The target is the DUF2922 domain-containing protein from Facklamia lactis.

Target sequence: MNPQTVLELQFRDGAGKARKITVKNPSEGLTAPATYEATQAIIGSDLFFSEEGTDLYAEALGARYVTRSKQEIFNAETYQPA

Starting minibinder: MKKFENMNPAELVEYLLQIVFTTKDREEATDKLQDFLSKFKGSPAAQAFAKKLLELLKKKEEQ

Co-folded model of the target and the binder:
Amino acid sequence: MNPQTVLELQFRDGAGKARKITVKNPSEGLTAPATYEATQAIIGSDLFFSEEGTDLYAEALGARYVTRSKQEIFNAETYQPA
Amino acid sequence: MKKFENMNPAELVEYLLQIVFTTKDREEATDKLQDFLSKFKGSPAAQAFAKKLLELLKKKEEQ
Repeated sequence: MNPQTVLELQFRDGAGKARKITVKNPSEGLTAPATYEATQAIIGSDLFFSEEGTDLYAEALGARYVTRSKQEIFNAETYQPA
Repeated sequence: MKKFENMNPAELVEYLLQIVFTTKDREEATDKLQDFLSKFKGSPAAQAFAKKLLELLKKKEEQ
């Protein structure tokens, strides 16, 4: 697994706003059933509320691996200003 | 050190999800969840969440 890859669990909160939980260094090959069941456990946990009492994780939208990459725009060793 | 008792709900979920989704060895992940349940004296909601995660691991093991 690319070390810059994270697992992103995606939710909608009780007010309809997108929320996410990020897991670093995820195992490879996580499946839809496994990630779905984890999102359902989070939703049913009654652990997460805003100050106004709204659920922070009300509906699961999905799960995905997200890999960060860098694109260099300039490097001081090679950039030659005009 | 009372690590688990001092965790807020977000920290608890992050810890437990790390066990489930980052540990390659299922037996190791199961042991860590069982260790948490044996030591954690906090809210029933957090205990129920950890038990659900343990059930998820057991399902995958049994096929």

Every structure and binding effect described here is computed, not measured.

Trial 1, P9S+F21I+L56Y, is predicted to diminish binding relative to the starting design, which stays the template. Binder F21, on helix 2, rests against target L7, V23, L30, T35 and A38, and hydrogen-bonds through its backbone to target S27. Isoleucine may be too small for this mostly nonpolar pocket, but the variant cannot be placed reliably, and the other mutations could also be responsible.

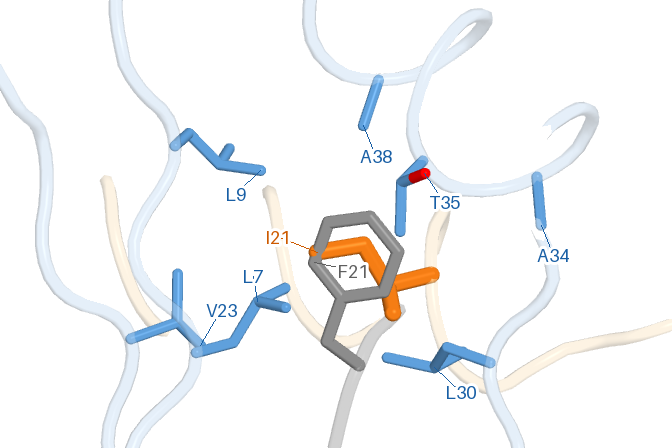
F21I (old side chain gray, new orange) among target L7, V23, L30, T35 and A38 (blue). Throughout, dashed lines are the polar contacts of just the one model drawn; the description keeps to bonds found in a majority of the models.

With T22I+A45V+K60R in trial 2, the modelled interface deteriorates. In the template, binder loop residue T22 meets target N25, while on helix 4, A45 touches target L47 and K60 grazes target A34. All three replacements are larger, so crowding is possible, though the variant's position is too uncertain to show it.

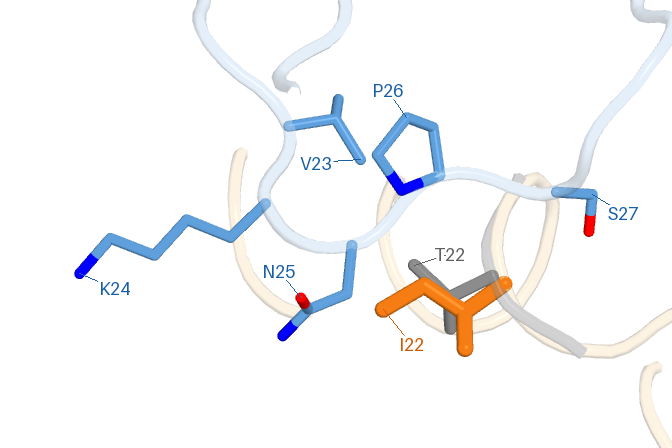
T22I beside target N25, P26 and S27.

Trial 3, P9V+T22Y, is expected to reduce affinity. Binder P9 only brushes target L47 and F48 beforehand, and tyrosine brings a large ring to the position next to target N25. That loop may have little room for it, but no dependable binding mode emerges and the mutations are not tested separately.

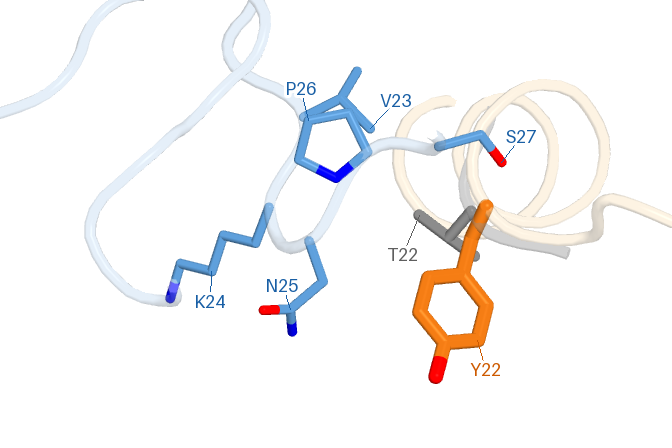
T22Y beside the target stretch from V23 to S27.

A46S+F49Y+K60E, in trial 4, is predicted to destabilize the complex. Binder F49 lies against the target helix at A41, I42 and S45, whereas A46 and K60 make only marginal contact. Tyrosine's hydroxyl may be costly to bury on this largely nonpolar surface, although the variant gives no trustworthy arrangement in which to check this.

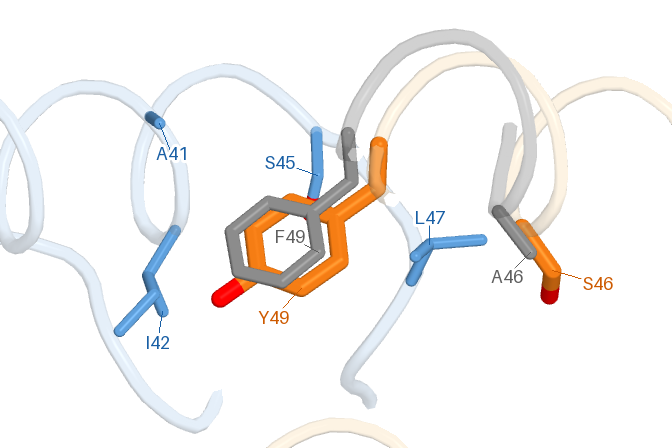
F49Y and A46S near target A41, I42, S45 and L47.

Trial 5 makes the single mutation K24S, which is predicted to be tolerated, with essentially no change. Lysine and serine alike only skim target S27, suggesting that this binder loop side chain contributes little. The template keeps K24.

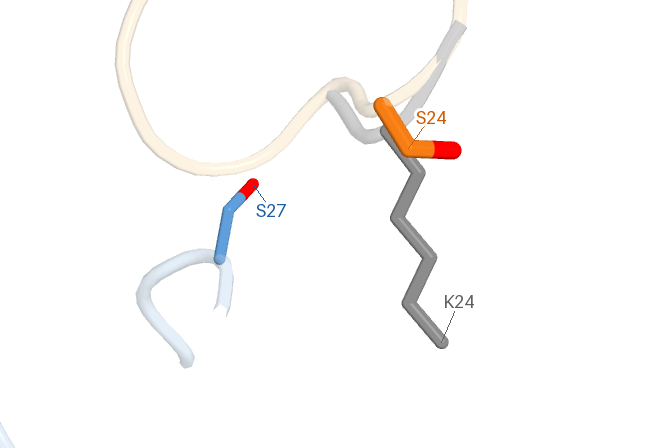
K24S next to target S27.

In trial 6, L17I+F49I+K52I is predicted to be severely damaging. All three binder residues originally lean on one target helix: L17 on I42, F49 on A41, I42 and S45, and K52 on A41. Isoleucine branches close to the backbone, favors helices less and cannot cover as much surface as a phenyl ring. Any of these could matter, since the new contacts cannot be assigned with confidence.

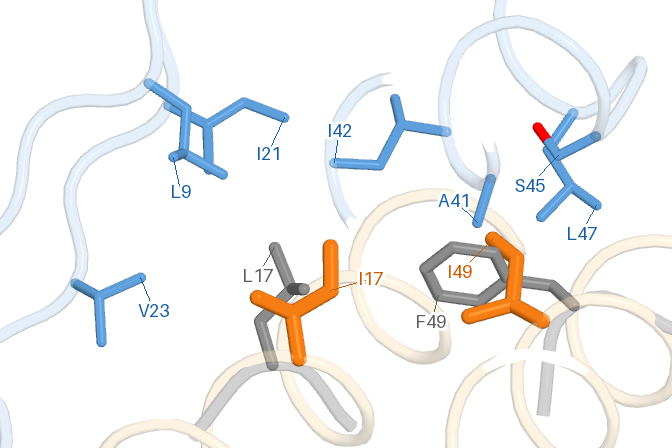
L17I and F49I, with the variant laid onto the template's pose, near target A41, I42 and S45.

Trial 7 brings A10L+Q18I+F21L and is predicted to diminish binding. Binder A10 and Q18 hardly reach the target in the template, while F21 occupies the pocket around target L7 and L30. The variant's placement is unresolved, but as in trial 1, the result fits a preference for the phenyl ring without isolating it.

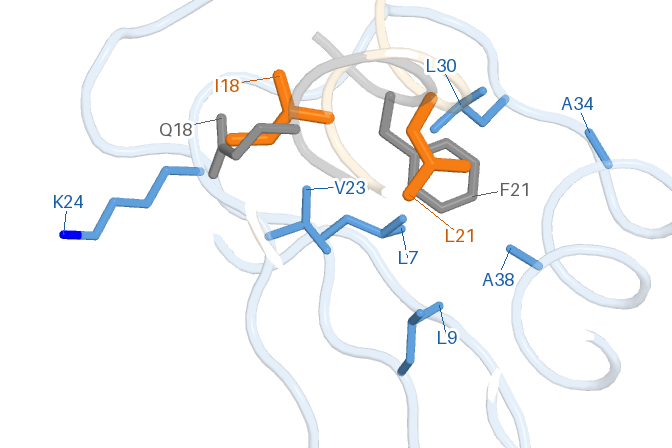
F21L and Q18I near target L7, V23, K24 and L30.

With T22G alone, in trial 8, the modelled interface improves. Threonine's contact with target N25 gives way to light touches along N25, P26 and S27. Binder V13 gains target I42, and F21 exchanges target V23 for A34. Glycine's small size and backbone freedom probably let helix 2 settle differently, which also fits the setbacks with isoleucine and tyrosine here. This variant becomes the template.

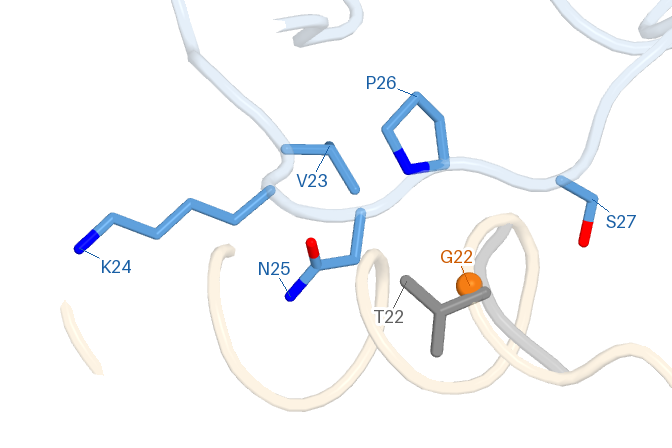
T22G alongside target N25, P26 and S27.

Trial 9, S43F+L56W, is expected to reduce affinity. Binder position 43 loses its faint contact with target L47. Binder W56 touches target A34 and E37 and hydrogen-bonds to E37, but gives up leucine's contact with A38. The contact changes that T22G brought at binder V13 and F21 are also reversed, so the added bulk may disturb the seating of helix 2. The template is unchanged.

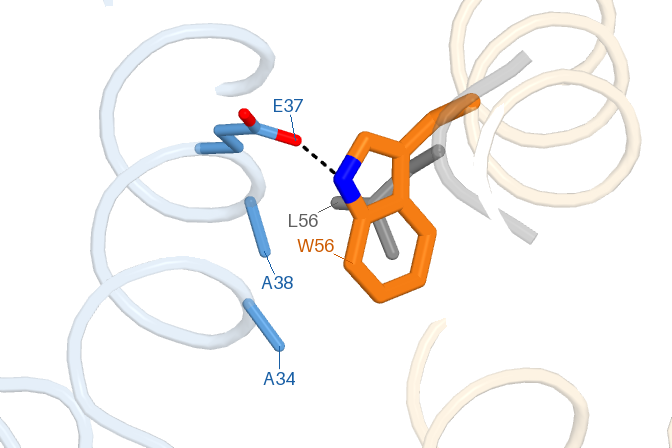
L56W facing target A34, E37 and A38.

P9L+F21H+L53W, in trial 10, is predicted to be damaging. Binder L9 extends from target F48 to I21 and Y57, and W53 settles on target A38 and A41. However, binder H21 keeps only target L30 from the pocket and trades the S27 hydrogen bonds for one to the backbone of target E28. The binder shifts, and its Q18 loses a hydrogen bond to the backbone of target K24. The extra packing apparently cannot offset these losses.

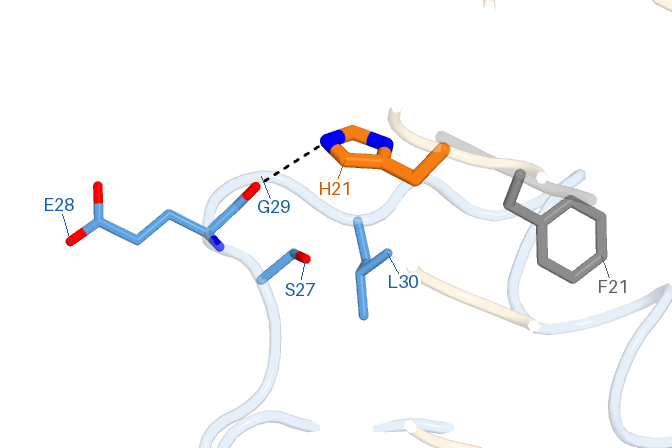
F21H, with the old binder laid onto the new pose, near target S27, E28 and L30.

In trial 11, V13M+T23K+E55K is predicted to boost binding. Binder M13 keeps valine's contacts with target I21, I42 and F48, and its longer, flexible side chain also reaches Y57. Where binder T23 only grazes target S27, K23 forms a main-chain hydrogen bond with the backbone of target N25. Binder L17 also gains target L9. Position 55 has no lasting contact either way, making the other two mutations the likelier contributors. All three enter the template.

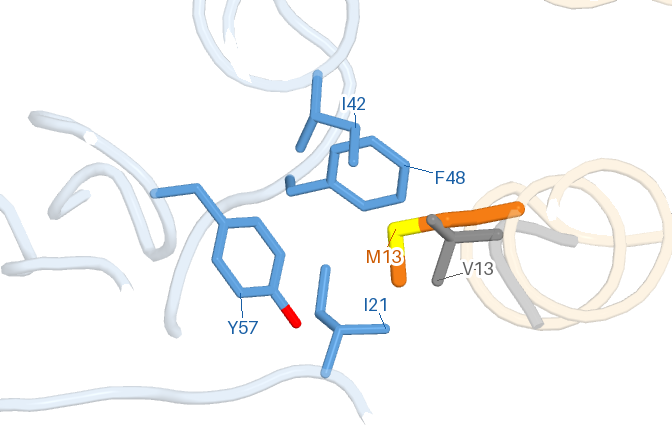
V13M among target I21, I42, F48 and Y57.

Trial 12, D35E+A45K, is predicted to stabilize the complex. Binder A45 scarcely reaches target S45 and L47, whereas K45 lies against D46 and L47. Lysine's long hydrocarbon stem and positive tip plausibly suit a leucine beside an aspartate, though no salt bridge appears. Binder position 35, on helix 3, stays out of the interface. Both mutations are carried forward.

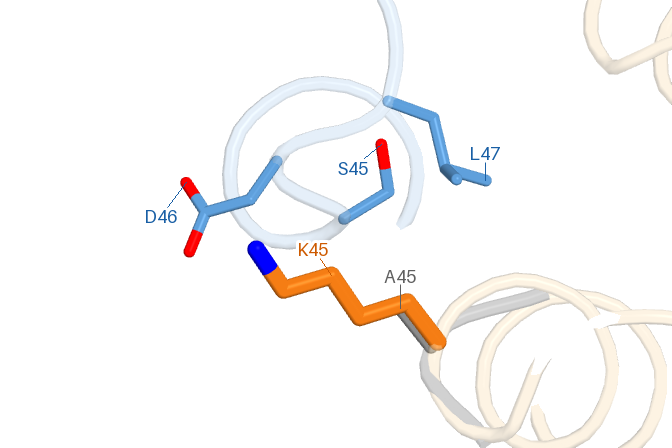
A45K beside target S45, D46 and L47.

L37M+F40Y+K60V, in trial 13, is predicted to be advantageous. Binder position 60 exchanges a hydrogen bond to target S27 for nonpolar contact with target L30. Binder L12 gains target F48, and E14 gains target I21 and a hydrogen bond to the backbone of target T22, while some other helix 2 contacts lapse. Positions 37 and 40 do not engage the target but might adjust the binder's own packing, so valine cannot take sole credit. The template takes all three.

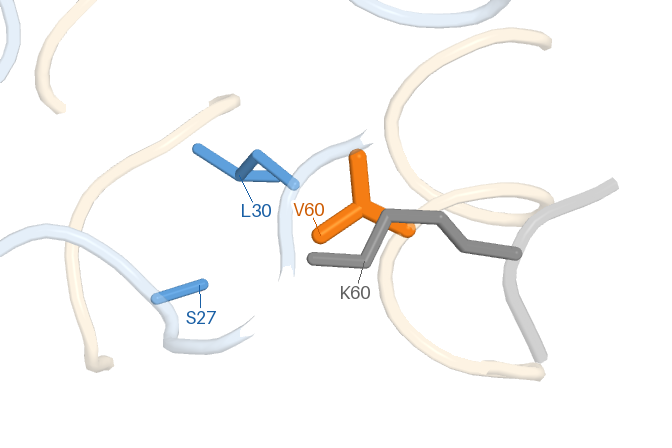
K60V near target S27 and L30.

With E14D+L17D+K45H in trial 14, the modelled interface deteriorates sharply. In the template, binder L17 sits among target L9, I21 and I42, and burying a charged aspartate there is the likeliest problem. Shortening binder E14 may also break its hydrogen bond, and histidine may not reproduce the packing of K45. The variant has no reliable docking, so these remain inferences.

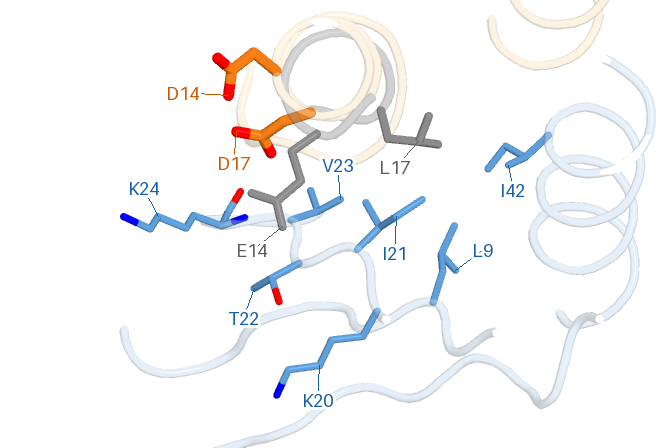
L17D and E14D, with the variant laid onto the template's pose, near target L9, I21, T22 and I42.

Trial 15, E14Q+F49I+Q63M, is expected to reduce affinity greatly. Binder F49 spans target A41, I42, S45, L47 and F48, of which isoleucine retains only S45. Binder Q14 keeps the hydrogen bond to target T22 but loses I21, and M13 loses target I21 and Y57. New packing between binder M63 and target T31 seems little compensation. F49I also features in the steep decline of trial 6, making it the main suspect, though it is never tested alone.

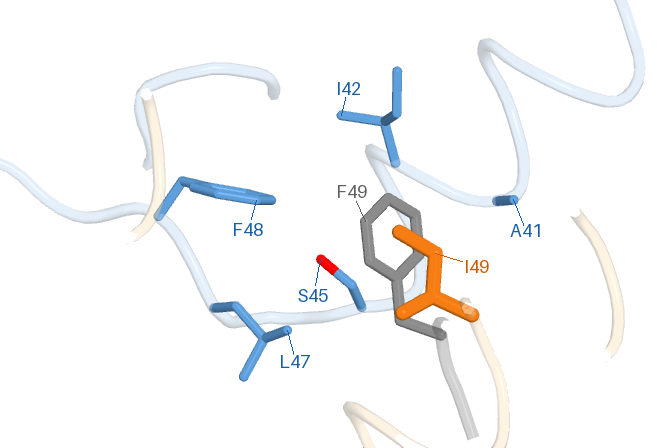
F49I facing target A41, I42, S45, L47 and F48.

In trial 16, E5K+A10I+I19L is predicted to destabilize the complex. Binder I10 presses on target L56, which alanine only brushes, while positions 5 and 19 make no sustained contact. Despite some gains elsewhere, binder L12 loses target F48, and E14 loses both target I21 and its hydrogen bond. The larger residue at position 10 may nudge this end of helix 2 out of place.

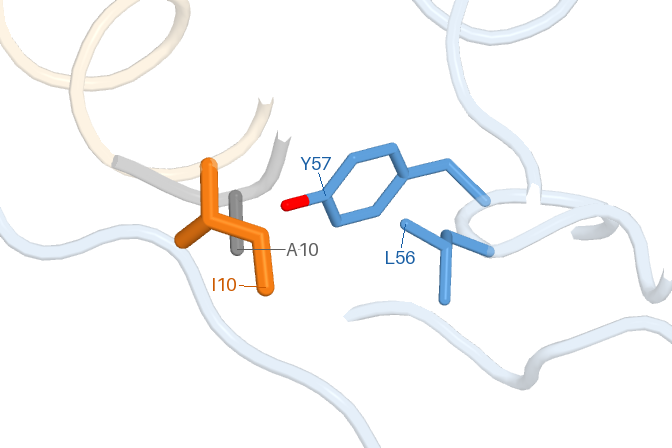
A10I next to target L56 and Y57.

The best design is the template from trial 13, carrying V13M+T22G+T23K+D35E+L37M+F40Y+A45K+E55K+K60V. It is predicted to bind far better than the starting design, and its interface is modelled with confidence.

Final sequence: MKKFENMNPAELMEYLLQIVFGKKDREEATDKLQEFMSKYKGSPKAQAFAKKLLKLLKKVEEQ

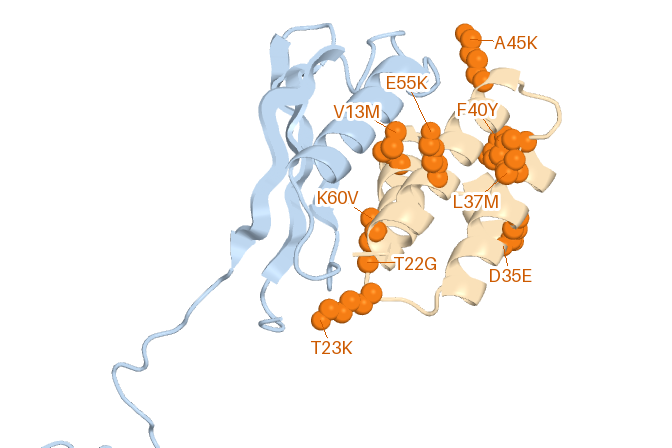
The final complex, with the target pale blue, the binder pale orange and the side chains that differ from the start as orange spheres.

The predictions favor a binder that presents a largely nonpolar face from helices 2 and 4. On helix 2, this means phenylalanine at 21 for target L7, V23, L30 and A38, leucine at 17 for target L9, I21 and I42, and methionine at 13 reaching target F48 and Y57. On helix 4, it means phenylalanine at 49 across target A41, I42, S45, L47 and F48, supported by lysines at 45 and 52 and the aliphatic L56 and V60.

Around that face, the models favor polar contacts. Binder E14 and Q18 hydrogen-bond to the target backbone at T22 and K24, and the main chains of binder F21 and K23 pair with target S27 and N25, with glycine preferred between them. Binder K23 and K59 form salt bridges with target E28 and E37, respectively.

The changes to avoid, inferred mostly from combined mutations, are replacing either key phenylalanine, putting a charge at binder position 17, and adding bulk at 10, 22 or 56. A new local contact tends not to be favored when it costs helix 2 its fit against the target.